The target is an antibiotic biosynthesis monooxygenase from Alphaproteobacteria.

Target sequence: MLTTVTSLISRGGQEAAIAGDIERAFFEAGQEAHHVGTLLIQQGDGLSFLVSQFAGEEDLRRWRASPAHRRMVAALERDSLRELCVIGEPIVRMTVPSDGSGPKWKVLASTWVLTYPLLLALSALLDRVAPTLPWAIRLALTSGAVSVALIWAISPLTRRLTRVWRLRDQQMRVDVVRYPPPPEGALGGG

Starting minibinder sequence: MKIYFFFGPEYKVEIIEIPENFKEKKKYKVGDYYLEIFLEDDEIVIKRYYNDKIILIIYIKPDDD

Predicted complex (target, then binder):
Amino acid sequence: MLTTVTSLISRGGQEAAIAGDIERAFFEAGQEAHHVGTLLIQQGDGLSFLVSQFAGEEDLRRWRASPAHRRMVAALERDSLRELCVIGEPIVRMTVPSDGSGPKWKVLASTWVLTYPLLLALSALLDRVAPTLPWAIRLALTSGAVSVALIWAISPLTRRLTRVWRLRDQQMRVDVVRYPPPPEGALGGG
Amino acid sequence: MKIYFFFGPEYKVEIIEIPENFKEKKKYKVGDYYLEIFLEDDEIVIKRYYNDKIILIIYIKPDDD
């Protein structure tokens, strides 16, 4: 029994297209490939896991050689960034993001990179437009403007620009655990 | 979270949405295969059986930063 796991990060809202391409490929080749079954697990923000089982290595090789598989891979490479993991064990442990945003430090870093230049630009603008304003009023205007920009522009932009970078750590957190473990000390009575 | 099943020789698609407060064990049977989905120790566990033998176990752990 062979288990394969493919992790996918979709490009720009292509989650439904990816599911359709995979469904079509297994429908076209599934009976000839002799596959045991397939699960597609879709999470937030475009992260997906495709888990397929095959009865033996010959069945897996036949599936991978099929035209349906080649068409599926071509479509998935167009619509996603994929990482393939071949696993010979029936147990898979994976960690998925609770809301699809990825590690918090990556979100913080990407947000700060856009926020700091904006703050500098706003400060410089106020120095040119209203140089006589008291410092407290300047701070209030600058912080308010940055806060509005953060909610309505910076957060959506960082999410769009860094999505793949934020999700790569989750794409690699698939652990394979044998279950049940093979018996130790068994001798062939042959 | 959405789970799509593409079952082997008979090819059937089932779409399962897992809510955040998922508590009940769910079972799906197609021929000699069946699938269990349940919550254990704050992990979603997916087990697939053929003739009462386990052939697949998936543990899905939420990422808590």

All structures and binding effects described here are computed, not measured.

Trial 1 introduces p.Tyr33Phe and p.Ile55Val into the starting binder, the initial template. Tyr33, in strand 4, rests on the target's Val36; Ile55, in strand 6, touches the target's Met1 and hydrogen-bonds through its backbone to Gln53. The predicted effect on binding is neutral, and the template stands. Phe33 only grazes Val36, and Val55 keeps the hydrogen bond but leaves Met1, which suggests that these side-chain contacts contribute little.

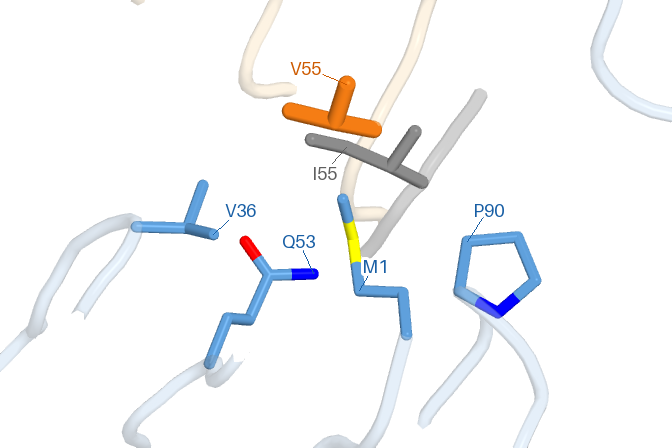
The p.Ile55Val site near the target's Met1, Val36, Gln53 and Pro90, with the old side chain gray, the new one orange and target residues blue. The close-ups each come from a single predicted structure, whose polar contacts are dashed; the discussion ignores those that don't recur across predictions.

Trial 2 pairs p.Glu14Ile with p.Ile58Val. Glu14, in strand 2, has no stable contact with the target, while Ile58, in strand 6, lies against the target's Val51 and Met94. Predicted affinity improves, and this variant becomes the template. Ile14 also stays clear of the target, but Val58 now meets the target's Leu39, as does the binder's Ile3. The strands may settle differently on this nonpolar patch, although neither mutation can be credited alone.

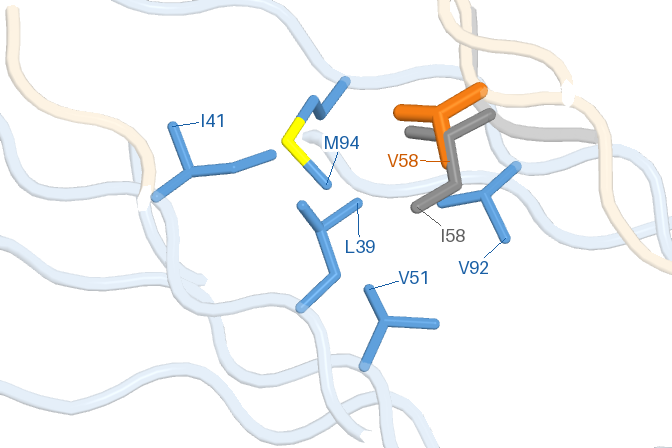
The p.Ile58Val site among the target's Leu39, Ile41, Val51, Val92 and Met94.

Trial 3 combines p.Phe6Leu, p.Ile57Phe and p.Val58Phe. Phe6, in strand 1, covers the target's Ile22, Glu23 and Thr38; Ile57 touches its Ile91 and Tyr179, and Val58 its Leu39. According to the prediction, the variant is worse at holding the target, and it is dropped. Leu6 loses Ile22, Phe57 trades Tyr179 for Pro182, and Phe58 reaches the target's Ile41, Val51, Val92 and Met94. Wider contact need not mean better fit: adjacent aromatic rings may crowd strand 6.

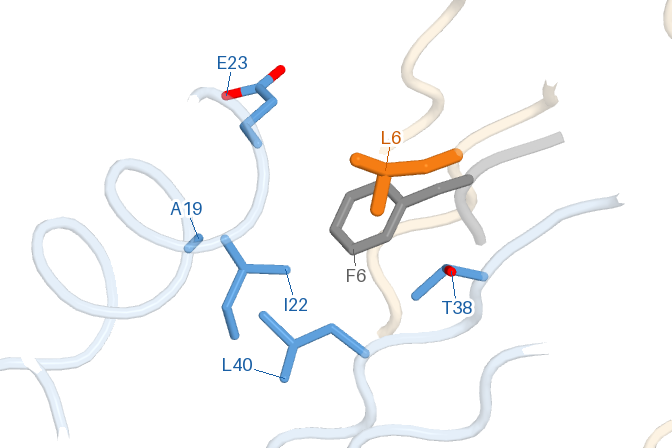
The p.Phe6Leu site with the target's Ala19, Ile22, Glu23, Thr38 and Leu40.

Trial 4 brings p.Lys2Phe, p.Tyr33Trp and p.Ile46Trp. Lys2 pairs its backbone with the target's Gln42, Tyr33 rests on Val36, and Ile46, in strand 5, brushes Leu39. The set reads as a predicted loss for binding, so the template stays. Phe2 and Trp33 preserve the old contacts and Trp46 presses on Leu39, but the binder's Ile3 leaves the target's Ile41 and its Asp63 releases Gln170. The added bulk may displace neighbouring residues.

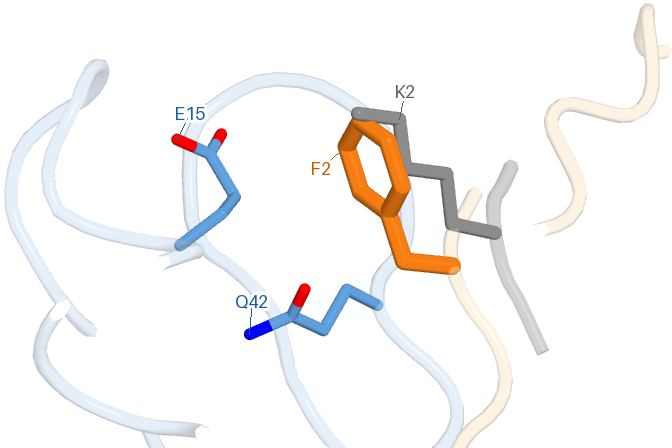
The p.Lys2Phe site beside the target's Glu15 and Gln42.

Trial 5 tests p.Pro9Ile and p.Tyr33Ala. Pro9, in a loop, skims the target's Gln31, and Tyr33 contacts its Val36. The resulting binder is expected to grip just as firmly as the template, which is kept. Ile9 remains marginal and Ala33 makes no lasting contact. Elsewhere, the binder's Ile3 loses the target's Leu39 and Ile41, while its Leu56 picks up Leu39. The ring at position 33 appears dispensable.

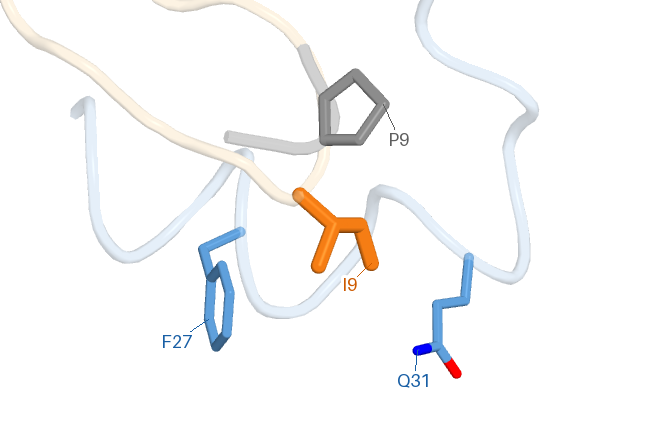
The p.Pro9Ile site near the target's Phe27 and Gln31, with the old binder laid onto the new pose.

Trial 6 introduces p.Tyr4Glu, p.Phe5Arg and p.Arg48Asp. Tyr4 lies on the target's Ala19, Leu40 and Gln42, hydrogen-bonding to Gln42 and the Leu40 backbone. Phe5 covers the target's Leu39, and Arg48, in strand 5, bonds to the Val36 backbone. The computed effect is strongly unfavorable, and the variant is discarded. No reliable bound arrangement emerges. A plausible cause is that charges in strand 1 must shed water to sit against largely nonpolar partners.

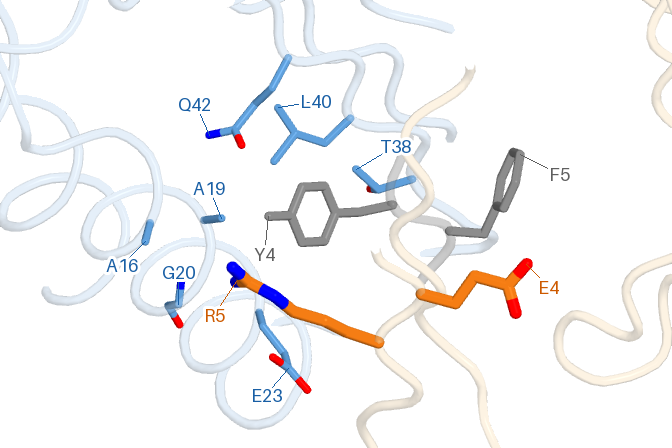
The p.Tyr4Glu and p.Phe5Arg sites near the target's Ala19, Glu23, Thr38, Leu40 and Gln42, with the variant laid onto the earlier design's pose.

Trial 7 pairs p.Val58Thr with p.Asp63Leu. Val58 touches the target's Leu39. Asp63, in the C-terminal tail, contacts the target's Thr95 and Pro97, hydrogen-bonds to Val96 and Gln170, and forms a salt bridge with Arg173. Predicted affinity is retained, and the template is unchanged. Thr58, shaped much like valine, still meets Leu39. Leu63 lies against Thr95 and Arg173, with backbone bonds to Val96 and Ser98, which may offset the lost salt bridge.

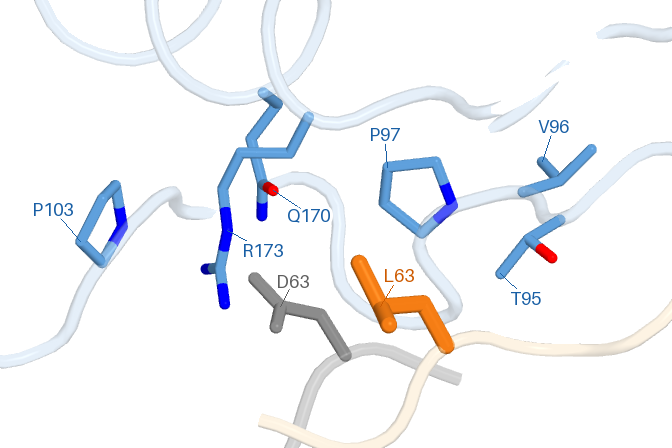
The p.Asp63Leu site with the target's Thr95, Val96, Pro97, Pro103, Gln170 and Arg173.

Trial 8 combines p.Gly8Pro, p.Arg48Asp and p.Val58Ile. Gly8, in a loop, and Arg48 both hydrogen-bond to the backbone of the target's Val36, and Val58 meets its Leu39. The prediction makes this binder no better or worse at holding the target, and it is not adopted. Pro8, lacking an amide hydrogen, simply leans on Val36; Asp48 disengages; Ile58 turns to the target's Ile41. Since Asp48 is tolerated here, the strand 1 charges become the likelier cause of the loss in trial 6.

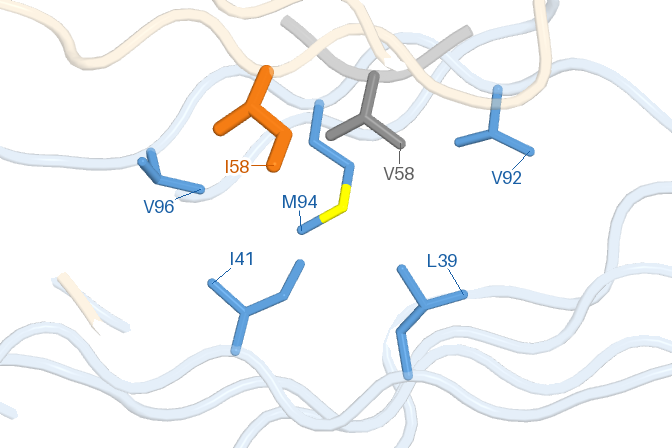
The p.Val58Ile site among the target's Leu39, Ile41, Val92, Met94 and Val96.

Trial 9 brings p.Met1Val, p.Ile3Trp and p.Gly8Ser. The binder's Met1 lies on the target's Ile41 and Gln43, Ile3 spans Leu39 and Ile41, and Gly8 pairs with Val36. Together they amount to a predicted loss for binding, and the template stands. Val1 keeps only Gln43, Trp3 only Ile41, and Ser8 merely grazes His35 and Val36. Trial 8 gave up the Gly8 bond without an overall penalty, so poorer packing at positions 1 and 3 seems the better explanation.

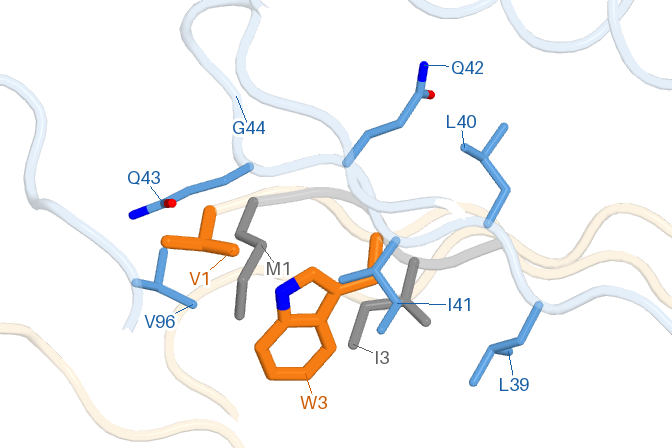
The p.Ile3Trp and p.Met1Val sites along the target's Leu39 to Gly44, with Val96 nearby.

Trial 10 tests p.Phe6Tyr and p.Ile46Arg. Phe6 sits against the target's Ile22, Glu23 and Thr38, and Ile46 lies at the fringe of its Leu39. This binder is expected to grip far less firmly than the template and is set aside. It finds no convincing placement on the target. The new hydroxyl may not fit the Phe6 site, or the arginine may bring a charge too near Leu39 or disturb the binder's fold; the trial cannot separate these possibilities.

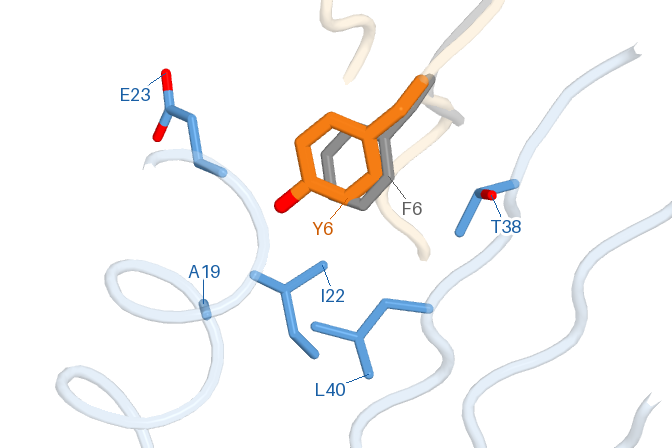
The p.Phe6Tyr site with the target's Ala19, Ile22, Glu23, Thr38 and Leu40.

Trial 11 pairs p.Met1His with p.Leu56His. The binder's Met1 touches the target's Ile41 and Gln43, and Leu56, in strand 6, rests on its Val51 and Gln53. The modelled effect is unfavorable, so the template is kept. His1 loses Ile41. His56 hydrogen-bonds to the target's Thr3 and touches Gln53 and Pro90, but leaves Val51. The new polar bond apparently does not repay the lost hydrophobic contacts.

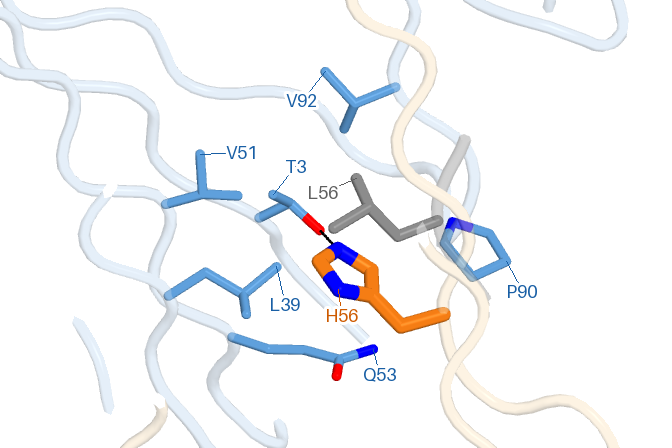
The p.Leu56His site among the target's Thr3, Leu39, Val51, Gln53, Pro90 and Val92.

Trial 12 returns to p.Phe6Leu, now with p.Tyr11Phe. Phe6 contacts the target's Ile22, Glu23 and Thr38, and Tyr11, in strand 2, meets its Phe27. Predicted affinity holds level, and the template remains. Leu6 again loses Ile22, while Phe11 spreads over Glu23, Phe26 and Phe27 on the target's helix. Either leucine is adequate at position 6, which would implicate the strand 6 rings in trial 3, or Phe11 compensates for it.

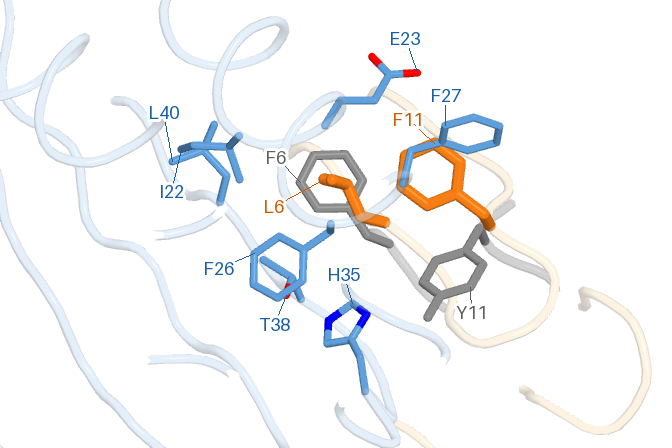
The p.Phe6Leu and p.Tyr11Phe sites near the target's Ile22, Glu23, Phe26, Phe27 and Thr38.

Trial 13 combines p.Phe5Ile, p.Glu43Ile and p.Pro62Tyr. Phe5 covers the target's Leu39; Glu43, in strand 5, forms a salt bridge with its Arg93; and Pro62, ending strand 6, only skims Val96. According to the prediction, the variant is better at holding the target, and it becomes the template. Ile5 keeps Leu39, Ile43 makes no stable contact, and Tyr62 lies across Val96 and Ser98. The binder's Met1 also gains a backbone bond to the target's Gln43. The added packing and isoleucine's preference for strands may both help, and the salt bridge appears expendable.

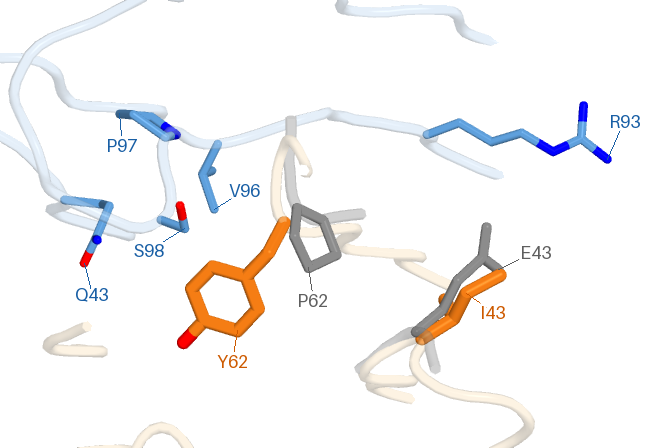
The p.Pro62Tyr and p.Glu43Ile sites with the target's Gln43, Arg93, Val96, Pro97 and Ser98.

Trial 14 introduces p.Ile5Gln and p.Val13Ile. Ile5 rests on the target's Leu39, and Val13, in strand 2, on its Glu23. The pair registers as a predicted loss for binding and is not retained. Ile13 keeps Glu23, and Gln5 still touches Leu39 while bonding to the target's Thr38 backbone, but the binder's Met1 loses its bond to Gln43. A polar amide probably suits Leu39 less well than a hydrocarbon does, though the larger Ile13 could contribute.

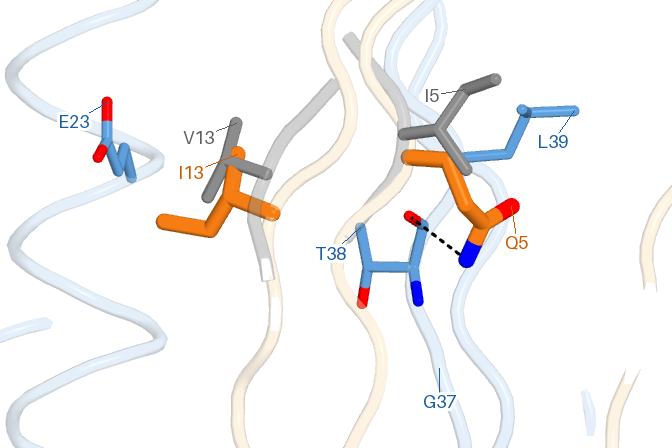
The p.Ile5Gln and p.Val13Ile sites with the target's Glu23, Gly37, Thr38 and Leu39.

Trial 15 pairs p.Pro9Arg with p.Ile16Val, in strand 2. Neither original residue has a lasting contact with the target in this template. The resulting binder is expected to grip more firmly and becomes the new template. Arg9 only brushes the target's His35, and Val16 stays out of the interface. Farther away, the binder's Val58 gains the target's Met94, and its Asp64 bonds to the Ser98 backbone. Contacts at the mutated sites do not explain the gain, which may be indirect.

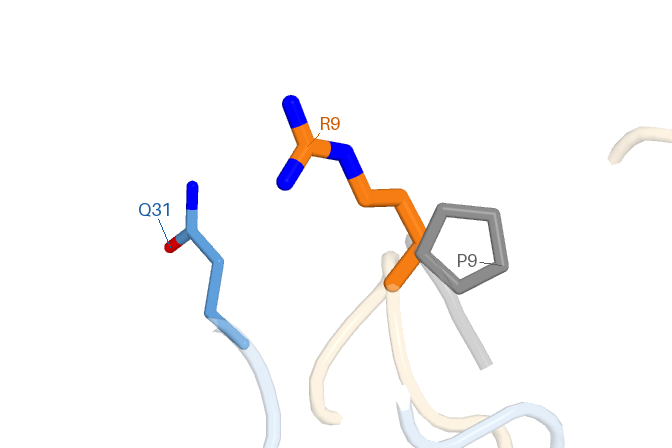
The p.Pro9Arg site near the target's Gln31.

Trial 16 tests p.Met1Lys and p.Asp63Asn. The binder's Met1 lies on the target's Ile41 and Gln43 and bonds to the latter; Asp63 engages its Thr95, Val96, Gln170 and Arg173. The computed effect is unfavorable, and the template stays. Lys1 only grazes Gln42 and Gln43. Asn63 is left with backbone bonds to Val96 and Ser98, and the binder's Ile60, Tyr62 and Asp64 also lose contacts. Because trial 7 tolerated an uncharged residue at 63, lost packing at either end is a likelier cause than the salt bridge alone.

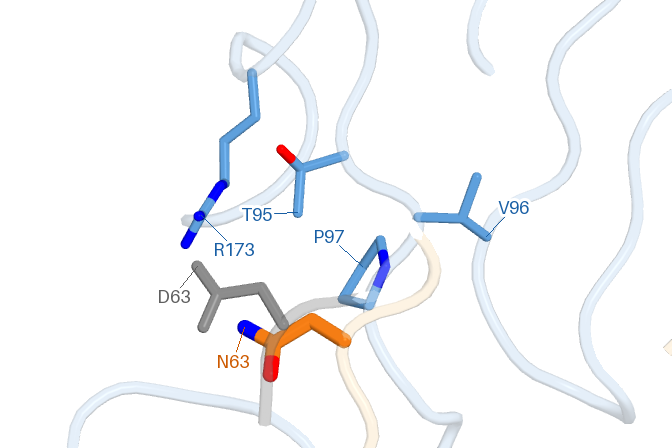
The p.Asp63Asn site with the target's Thr95, Val96, Pro97 and Arg173, with the old binder laid onto the new pose.

Trial 17 combines p.Tyr59Arg, p.Ile60Gly and p.Lys61Met in strand 6. Tyr59 covers the target's Ile91 and Arg93, and Ile60 its Ile41, Met94 and Val96. The backbone of Tyr59 pairs with Val92 and Met94, and that of Lys61 with Met94 and Val96. Predicted affinity falls sharply, and the variant is dropped. Arg59 takes over the backbone partners of position 61, Gly60 scarcely reaches the target, and Met61 moves onto Val96 and Pro97. The strand appears to slip out of register, perhaps because glycine removes a hydrophobic anchor and arginine is repelled by Arg93.

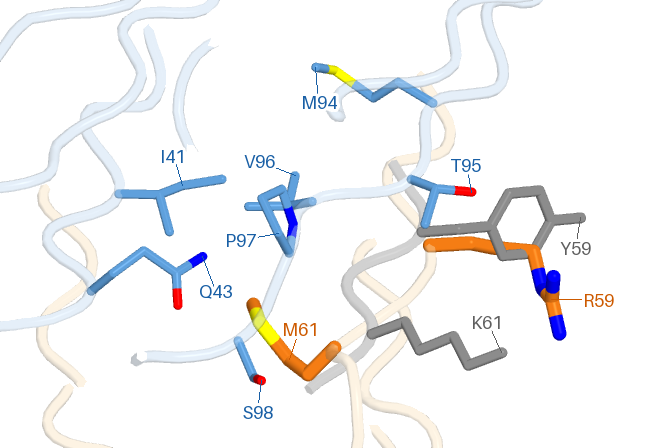
The p.Lys61Met and p.Tyr59Arg sites near the target's Ile41, Gln43 and Met94 to Ser98.

The best design is the template from trial 15, predicted to bind far better than the start. It carries p.Phe5Ile, p.Pro9Arg, p.Glu14Ile, p.Ile16Val, p.Glu43Ile, p.Ile58Val and p.Pro62Tyr.

Final sequence: MKIYIFFGREYKVIIVEIPENFKEKKKYKVGDYYLEIFLEDDIIVIKRYYNDKIILIVYIKYDDD

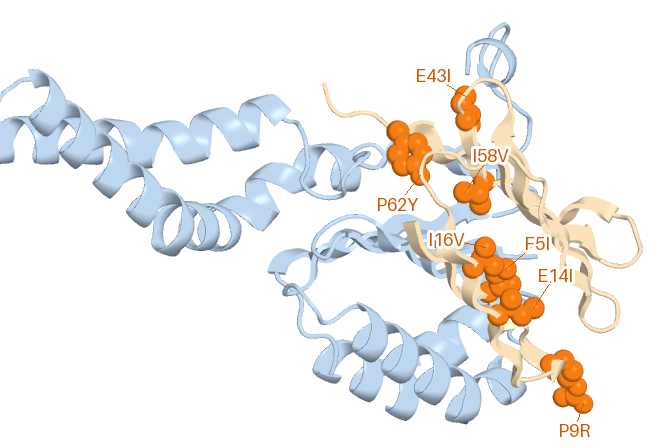
The final complex, with the target pale blue, the binder pale orange and the side chains that differ from the start as orange spheres.

The predictions favor a binder that pairs backbone to backbone with two target strands: strand 1 and the following loop along Val36 to Gln42, and strand 6 along Val92 to Val96. They favor nonpolar side chains against the target's Leu39, Ile41, Val51, Met94 and Val96, namely methionine at binder position 1, isoleucine at 3, 5 and 60, leucine at 56, and a compact branched residue at 58. Tyr4, Phe6 and an aromatic ring at 11 cover the target's helix from Ala19 to Phe27, while Tyr59 lies on Ile91 and Arg93, and Tyr62 on Val96 and Ser98. Binder positions 33 and 48 are permissive, and neither salt bridge looks essential.

Although every mutation is tested alongside others, the predictions argue against charged or polar replacements at binder positions 1, 4, 5 and 56, against large rings at 3, 46, 57 and 58, and against glycine at 60 with arginine at 59. The largest predicted losses also include tyrosine at 6 combined with arginine at 46.